# Designing a nanobody against ribosomal protein uL10

Target, bacterial large ribosomal subunit protein uL10: MRREQKVKEIDALTKRMEAAKAMIFTDYRGMKVSELNELRSKLRKEKSSLKVVKNRLMKLVLKAHGLENLSTYFTGPTALISSESDPVSPAKIVMAFAKDHANLILKGGYLDGSALTANDIDKLSKMPSREELLARALASMSAPATNMAGVLAAIPRKLVYALNAIKESKQQ

Starting nanobody, numbered sequentially along the chain: QVQLQESGGGLVQPGGSLRLSCAASGSDFEYYFLGWYRQPPGKQREWVATISLMGRPIYADSVKGRFAISRDNAKNTVYLQMNDLKPEDTAVYYCNALDDDGESWGQGTQVTVSS

The predicted pose of the binder on its target:
């Protein structure tokens, strides 16, 4: 890789990582191009993206950001899935896609300064999305007003519980 | 392999400021991530700040808003402006140059924050 193109790729990875709220790291060895494009399309619909990364450059960017502990995920063919807004939607898509496509293998991820294992991503994929929580709030509008207030107040608590559950499983 | 030499450390009162400099040898300076790490007494070395090849600064949470990293590619020098210094900022500060082949370290400069 020429130095100038290497600089551009490093800058793009840096921008992507700094903007990302969540990242998922996958092995795509043996996947057809059509399968990768199908996954890209599904992720794009949920405002997420997939980028095949050069491991040496991604490790460099991680180390420069004090995230060297994530470098172990970047061995072998690696695709980086990232979202700027929602950690749950891309986890759901990846887990569902991997169920039907054995060559897509989760390596781990990153959320709000914390490394995630593949098991953590599975747990995250089972959480209610923001849209699902809002839909539950709207469905309870035919119920007493106290139910509506309780559901709306619970949205931040459920997100906190999900993040705390992931943090507590890492302490074990 | 780039060689790095830090300077500008010293003793300062809490709330004070220091500016660290790190001079690098070599023609490839513009192609490195440049950074500062510190080792507090009795603790492991910890990351403080990095500046990218394109001049984008990145900071550890503990120093955001107080420290500023910059680079001057014409002088092969990276700087760390440290403001509002606290006793917990006391450490040996190390300059670091990083590319995809590896990293190089300076010998360190002592910063002590005490009344």
């Amino acid at each position: 890789m020429r130095r100038e193109q290497k600089v551009k790729e490093i800058d793009a990875l840096t921008k992507r990582m700094e903007a990302a709220k969540a990242m998922i790291f996958t092995d795509y060895r043996g996947m057809k191009v059509s399968e990768l494009n199908e996954l890209r399309s599904k992720l794009r619909k949920e405002k997420s993206s997939l980028k095949v990364v050069k491991n040496r450059l991604m490790k460099l960017v991680l180390k420069a950001h004090g995230l060297e502990n994530l470098s172990t995920y970047f061995t072998g063919p690696t695709a980086l899935i990232s979202s700027e807004s929602d950690p749950v939607s891309p986890a759901k898509i990846v887990m569902a896609f991997a169920k039907d496509h054995a060559n897509l293998i989760l390596k781990g991820g990153y959320l709000d300064g914390s490394a995630l294992t593949a098991n953590d991503i599975d747990k995250l994929s089972k959480m209610p999305s923001r849209e699902e929580l809002l839909a539950r709030a709207l469905a309870s509008m035919s119920a007493p007003a106290t139910n509506m207030a309780g559901v709306l107040a619970a949205i931040p608590r459920k997100l906190v519980y999900a993040l705390n559950a992931i943090k507590e499983s890492k302490q074990q | 392999q780039v060689q790095l030499q830090e300077s500008g450390g010293g003793l300062v009162q809490p709330g004070g400021s220091l500016r660290l400099s790190c001079a690098a040898s070599g023609s490839d300076f513009e192609y490195y991530f440049l950074g500062w790490y510190r080792q507090p007494p009795g603790k492991q070395r910890e990351w403080v700040a990095t500046i990218s090849l394109m001049g984008r600064p990145i900071y550890a949470d503990s120093v955001k808003g107080r420290f500023a990293i910059s680079r001057d590619n014409a002088k092969n020098t990276v700087y760390l402006q440290m403001n509002d210094l606290k006793p917990e900022d006391t450490a040996v500060y190390y300059c670091n140059a990083l590319d995809d082949d590896g990293e190089s370290w300076g010998q360190g400069t002592q910063v002590t924050v005490s009344s």

All structures and outcomes here are computed predictions, not laboratory measurements.

## p.Phe33Ile

What happens when the binder's Phe33, in CDR1, becomes isoleucine?

Prediction: The mutation is deleterious, and the starting sequence remains the working design. Phe33 rests against target Ile10, Leu60 and Ala64, whereas with isoleucine the binder cannot be placed reliably. The smaller side chain may fill this hydrophobic patch too poorly in this design.

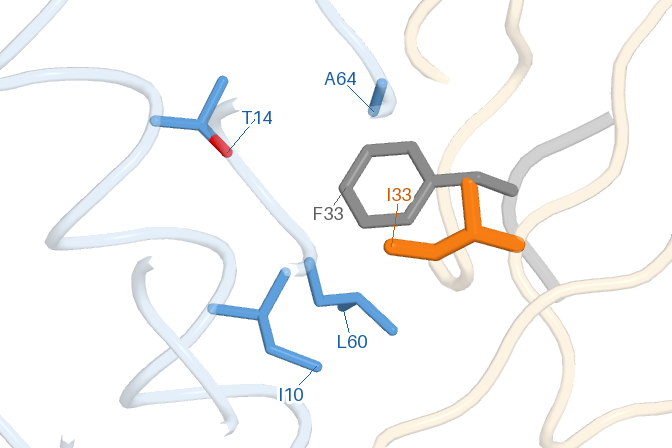
p.Phe33Ile near target Ile10, Leu60 and Ala64, with the old side chain gray, the new one orange and target residues blue. Throughout, dashed lines are the polar contacts of just the one model drawn; the discussion ignores those that don't recur across predictions.

## p.Gly102Asp

Does an aspartate in place of CDR3 Gly102 matter?

Prediction: The effect is neutral, and glycine stays. Neither residue makes lasting contact with the target. Elsewhere, binder Asp100 gains a salt bridge to target Arg56, while the binder's own Arg56 loses one to target Asp11, perhaps an even trade.

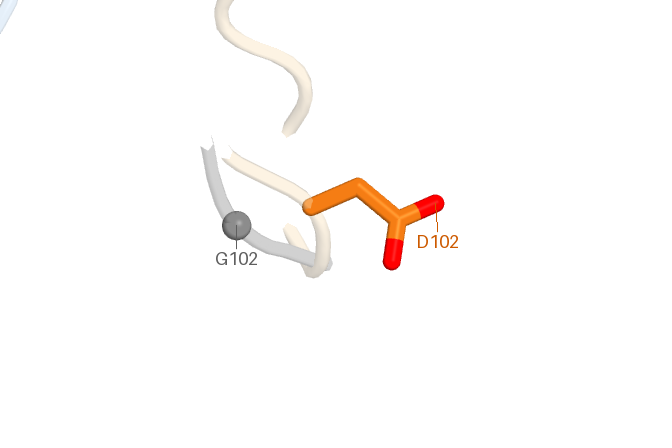
p.Gly102Asp, with no target residue close enough to be drawn.

## p.Leu53Ile

How does the design fare with isoleucine for CDR2 Leu53?

Prediction: It is an equivalent predicted binder, so the mutation is dropped. Position 53 shifts from target Val7 to Ile10, exchanging one hydrophobic contact for a similar one. Binder Arg56 loses its salt bridge to target Asp11 at no evident cost.

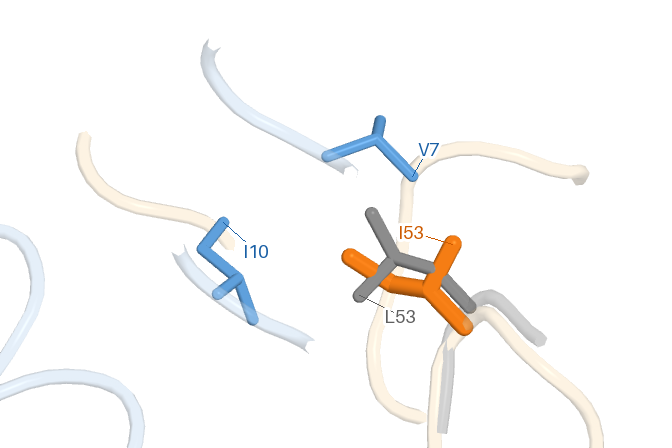
p.Leu53Ile beside target Val7 and Ile10.

## p.Asp101Trp

What if CDR3 Asp101 becomes a bulky tryptophan?

Prediction: The mutation is neutral and is not kept. Asp101 forms a salt bridge with target Arg56, which tryptophan only grazes, and binder Arg56 again loses its bridge to target Asp11. Neither charge pair seems essential.

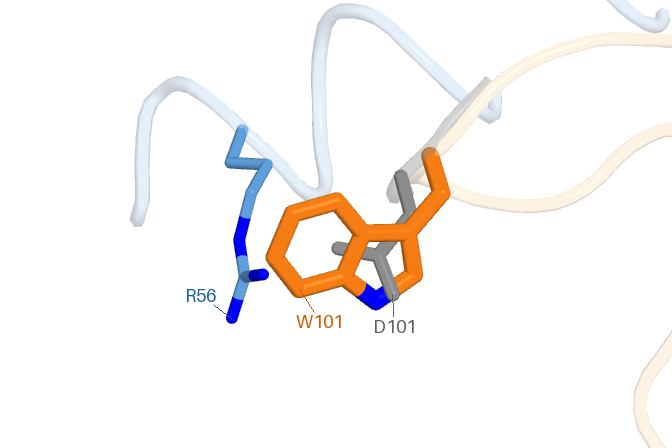
p.Asp101Trp beside target Arg56.

## p.Leu53Pro

What does proline do at CDR2 position 53?

Prediction: The effect is positive, and Pro53 enters the working design. Like leucine, it lies against target Val7. Binder Asp100 gains a salt bridge to target Arg56, but that also appears with the neutral p.Gly102Asp, so contacts explain little. Proline restricts the backbone and may hold the loop in a suitable shape.

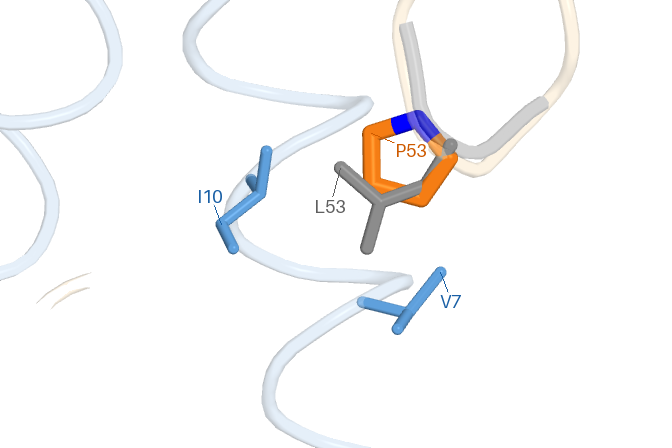
p.Leu53Pro beside target Val7 and Ile10.

## p.Asp100Asn

What follows from replacing CDR3 Asp100 with asparagine?

Prediction: This is a far poorer predicted binder, so Asp100 stays. The aspartate lies against target Lys6, forms salt bridges with Lys6 and target Arg56, and makes a backbone hydrogen bond to that arginine. With asparagine, no dependable binding arrangement emerges. The two side chains are similar in size, which points to the lost negative charge.

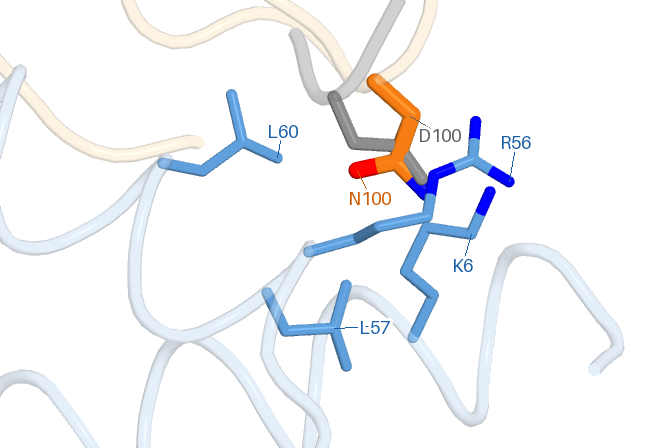
p.Asp100Asn near target Lys6, Arg56, Leu57 and Leu60.

## p.Tyr31Ala

What is the effect of trimming CDR1 Tyr31 to alanine?

Prediction: It is negative, and tyrosine is retained. The ring covers target Arg3 and Val7, while alanine touches Lys6 instead. The wider interface shifts: binder Asp28 loses its packing against target Arg3, Trp47 leaves target His65, and Thr50 loses its hydrogen bond to the target's Ala64 backbone. New contacts, including a salt bridge from binder Glu30 to Arg3, apparently fail to compensate.

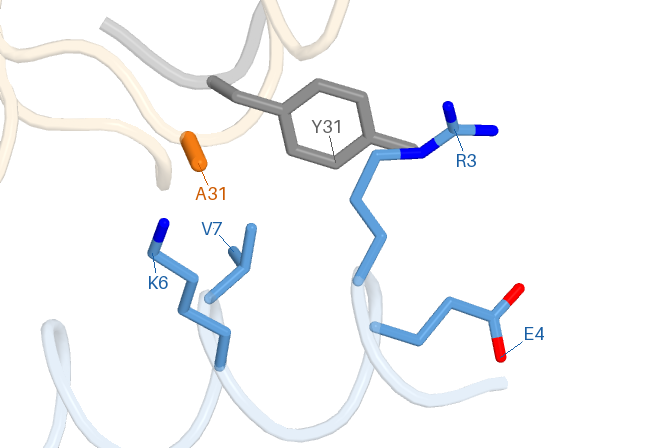
p.Tyr31Ala near target Arg3, Lys6 and Val7.

## p.Asp100Glu

How does glutamate compare with aspartate at binder position 100?

Prediction: The mutation is neutral, and Asp100 remains. Glutamate keeps the salt bridges to target Lys6 and Arg56 and reaches Leu57, although the backbone hydrogen bond disappears. Together with the asparagine result, this suggests that charge matters more here than length.

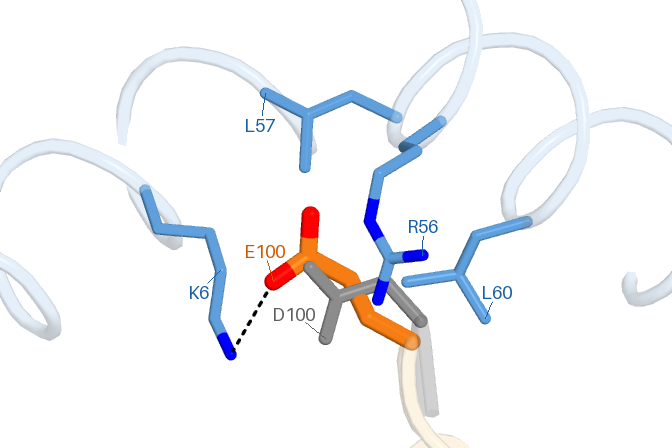
p.Asp100Glu near target Lys6, Arg56 and Leu57.

## p.Arg56Pro

What happens if the binder's Arg56, in CDR2, becomes proline?

Prediction: The mutation is strongly deleterious and is discarded. Arginine forms a salt bridge with target Glu18 and lies against the like-charged Lys15. With proline, the binder's placement becomes uncertain. Contacts cannot settle the cause, but proline's constrained backbone may distort this part of the loop.

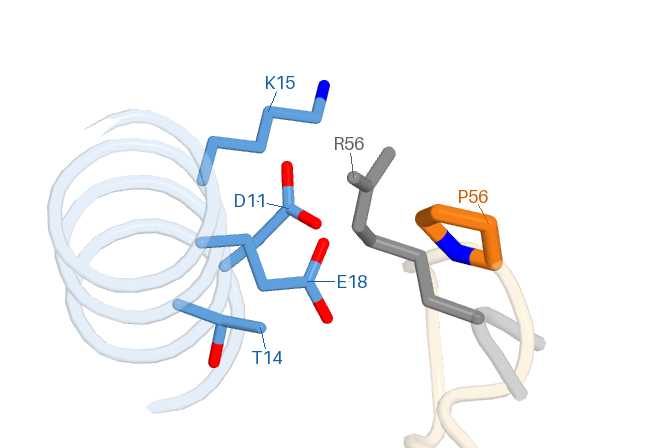
p.Arg56Pro near target Asp11, Lys15 and Glu18.

## p.Tyr31Phe

What does swapping binder Tyr31 for phenylalanine do?

Prediction: The effect is neutral, so tyrosine stays. Phenylalanine covers the same target residues, Arg3 and Val7, suggesting that the ring does the work and the hydroxyl adds little.

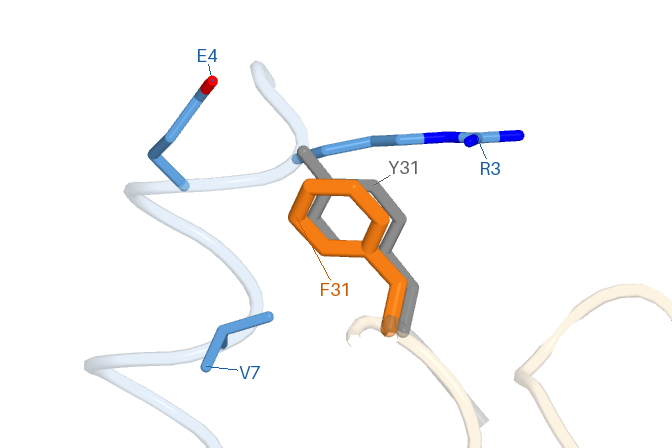
p.Tyr31Phe beside target Arg3 and Val7.

## p.Ser52Thr

How does the design respond to threonine for CDR2 Ser52?

Prediction: It becomes a better predicted binder, and Thr52 joins Pro53 in the working design. Serine has no consistent target contact, and threonine only brushes target Thr14. Binder Trp47 and Ile58 now meet target Ala64 as Leu98 leaves it, and binder Asp101 loses its salt bridge to target Arg56. The added methyl group may help indirectly, by adjusting how CDR2 sits.

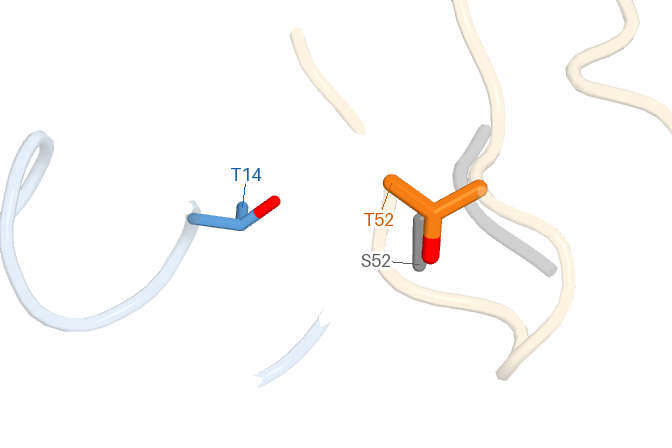
p.Ser52Thr beside target Thr14.

## p.Arg56Thr

What does threonine do in place of the binder's Arg56?

Prediction: The mutation is beneficial and is carried forward. Arginine touches target Thr14 and pairs with Glu18, but brings its positive charge close to Lys15. Threonine gives up the salt bridge, still touches Lys15 and hydrogen-bonds to target Asp11. Binder Thr52 now also bonds to Asp11, Trp47 bonds to the target's Ala64 backbone, and Phe33 reaches target Val61.

Less repulsion and a closer polar fit probably explain the gain. Proline also removes the charge, but has no hydroxyl to offer and constrains the backbone.

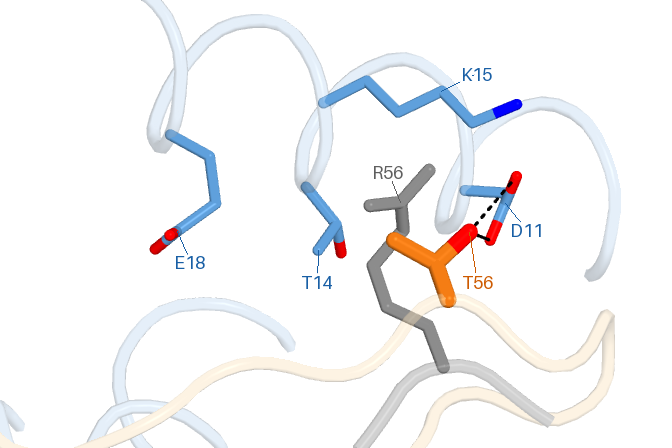
p.Arg56Thr near target Asp11, Thr14, Lys15 and Glu18.

## p.Glu103Asp

Does shortening CDR3 Glu103 to aspartate change anything?

Prediction: The effect is neutral, and Glu103 stays. Aspartate no longer lies along target Lys63 but preserves the salt bridge, which seems sufficient. Binder Asp100 also loses its packing against target Lys6.

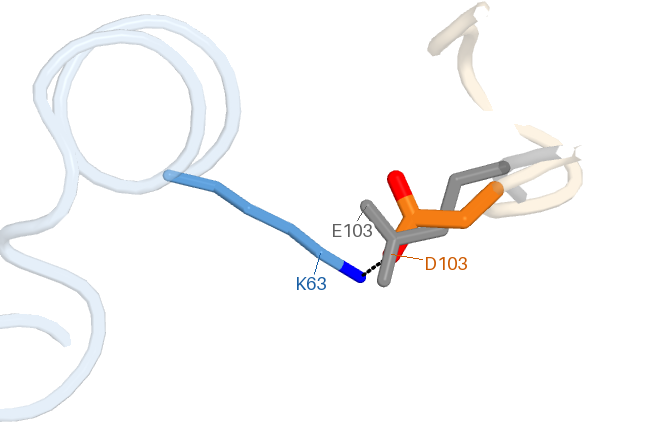
p.Glu103Asp beside target Lys63.

## p.Thr52Lys

What if binder Thr52 becomes lysine?

Prediction: The effect is strongly negative, so threonine is kept. Thr52 hydrogen-bonds to target Asp11 and rests against Thr14, whereas the lysine design has no reliably modelled placement. Although lysine could in principle pair with Asp11, it is probably too long for a site that accepts serine and threonine.

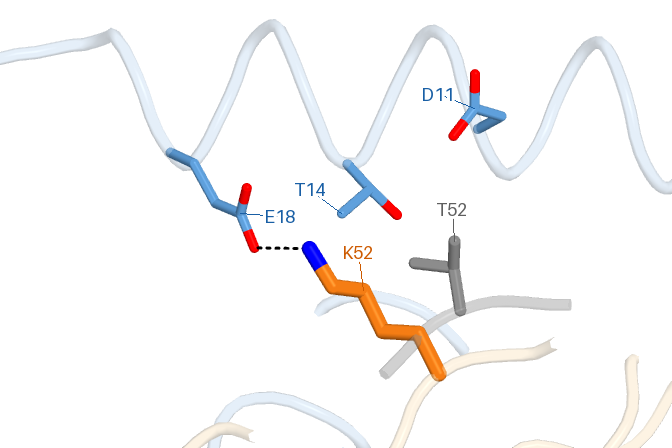
p.Thr52Lys near target Asp11, Thr14 and Glu18.

## p.Glu103Gly

What comes of replacing binder Glu103 with glycine?

Prediction: The design is a poorer predicted binder and is set aside. Both the packing and the salt bridge with target Lys63 vanish. Binder Asp100 loses its packing against target Lys6, but it does so with the neutral aspartate too. The missing charge pair is a likelier cause, perhaps along with glycine's flexibility.

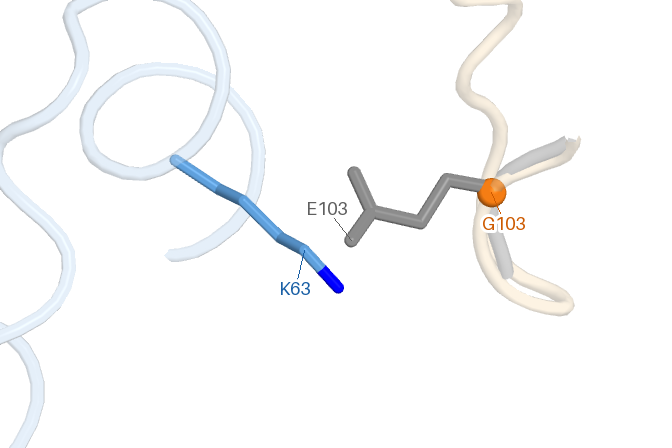
p.Glu103Gly beside target Lys63.

## p.Tyr31Ile

How does isoleucine perform in place of binder Tyr31?

Prediction: The mutation is strongly deleterious, and Tyr31 remains. Isoleucine touches target Arg3 but loses Val7. Packing is also lost between binder Asp28 and target Arg3, Thr56 and target Lys15, and Ile58 and target Glu18. Hydrophobicity alone seems insufficient, and a broad ring may help seat the whole binder.

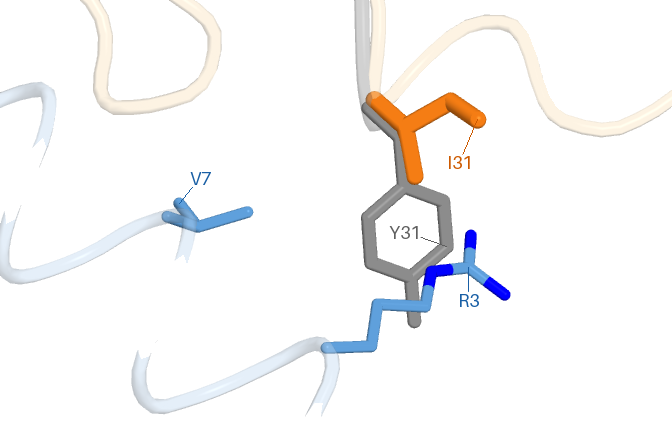
p.Tyr31Ile beside target Arg3 and Val7.

## p.Phe33Ile with the altered CDR2

What does isoleucine at binder position 33 do alongside Thr52, Pro53 and Thr56?

Prediction: Here it is neutral, and Phe33 stays. Isoleucine keeps target Ile10 and Leu60 but loses Val61 and Ala64, and binder Leu98 also leaves Ala64. The same mutation is deleterious in the starting design, so the altered CDR2 may make the interface less dependent on this ring.

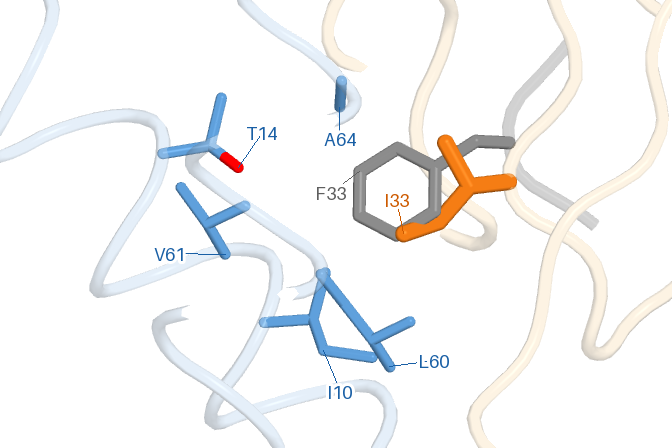
p.Phe33Ile near target Ile10, Leu60, Val61 and Ala64.

## p.Tyr31Phe with the altered CDR2

How does phenylalanine at binder position 31 fare in this same background?

Prediction: The effect is again neutral, and the working design is unchanged. Either ring covers target Arg3 and Val7, supporting the idea that aromatic shape is what counts.

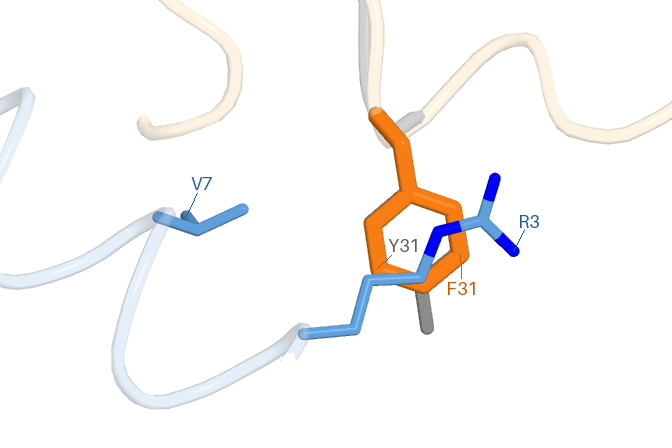
p.Tyr31Phe next to target Arg3 and Val7.

## The resulting design

The best design carries p.Ser52Thr/p.Leu53Pro/p.Arg56Thr, all in CDR2. It is a far better predicted binder than the start, with a confidently modelled interface.

Final sequence: QVQLQESGGGLVQPGGSLRLSCAASGSDFEYYFLGWYRQPPGKQREWVATITPMGTPIYADSVKGRFAISRDNAKNTVYLQMNDLKPEDTAVYYCNALDDDGESWGQGTQVTVSS

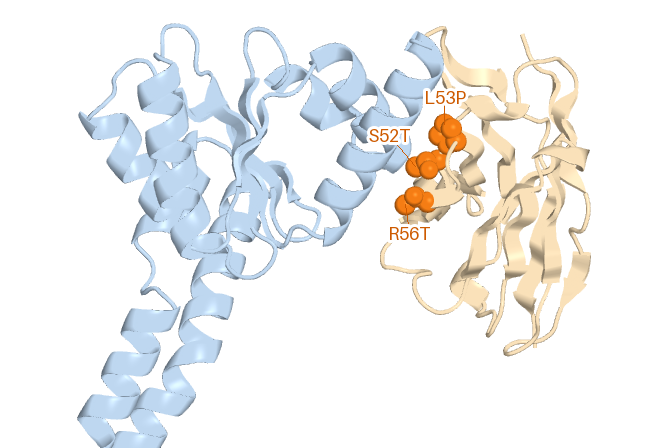
The whole final complex, with the target pale blue, the binder pale orange and the side chains that differ from the start as orange spheres.

## What does this target want from a binder?

On the target helix running from Arg3 to Glu18, the predictions favor an aromatic residue at binder position 31, covering Arg3 and Val7. In CDR2 they favor proline at 53 against Val7, and threonines at 52 and 56, whose hydroxyls can hydrogen-bond to Asp11.

The target's hydrophobic patch of Ile10, Leu60, Val61 and Ala64 suits binder Phe33, with isoleucine tolerated only in the design with the altered CDR2. Binder Trp47, Thr50, Ile58 and Leu98 add contacts on and around this patch, though they are not varied here.

The predictions also favor acidic residues at binder positions 100 and 103, facing target Lys6 and Lys63, and either aspartate or glutamate serves. Positions 101 and 102 appear more forgiving.

They argue against removing those acidic charges, losing the ring at 31, or placing lysine at 52 or proline at 56. At 56, beside target Lys15, they prefer a small uncharged threonine to arginine, even at the price of a salt bridge.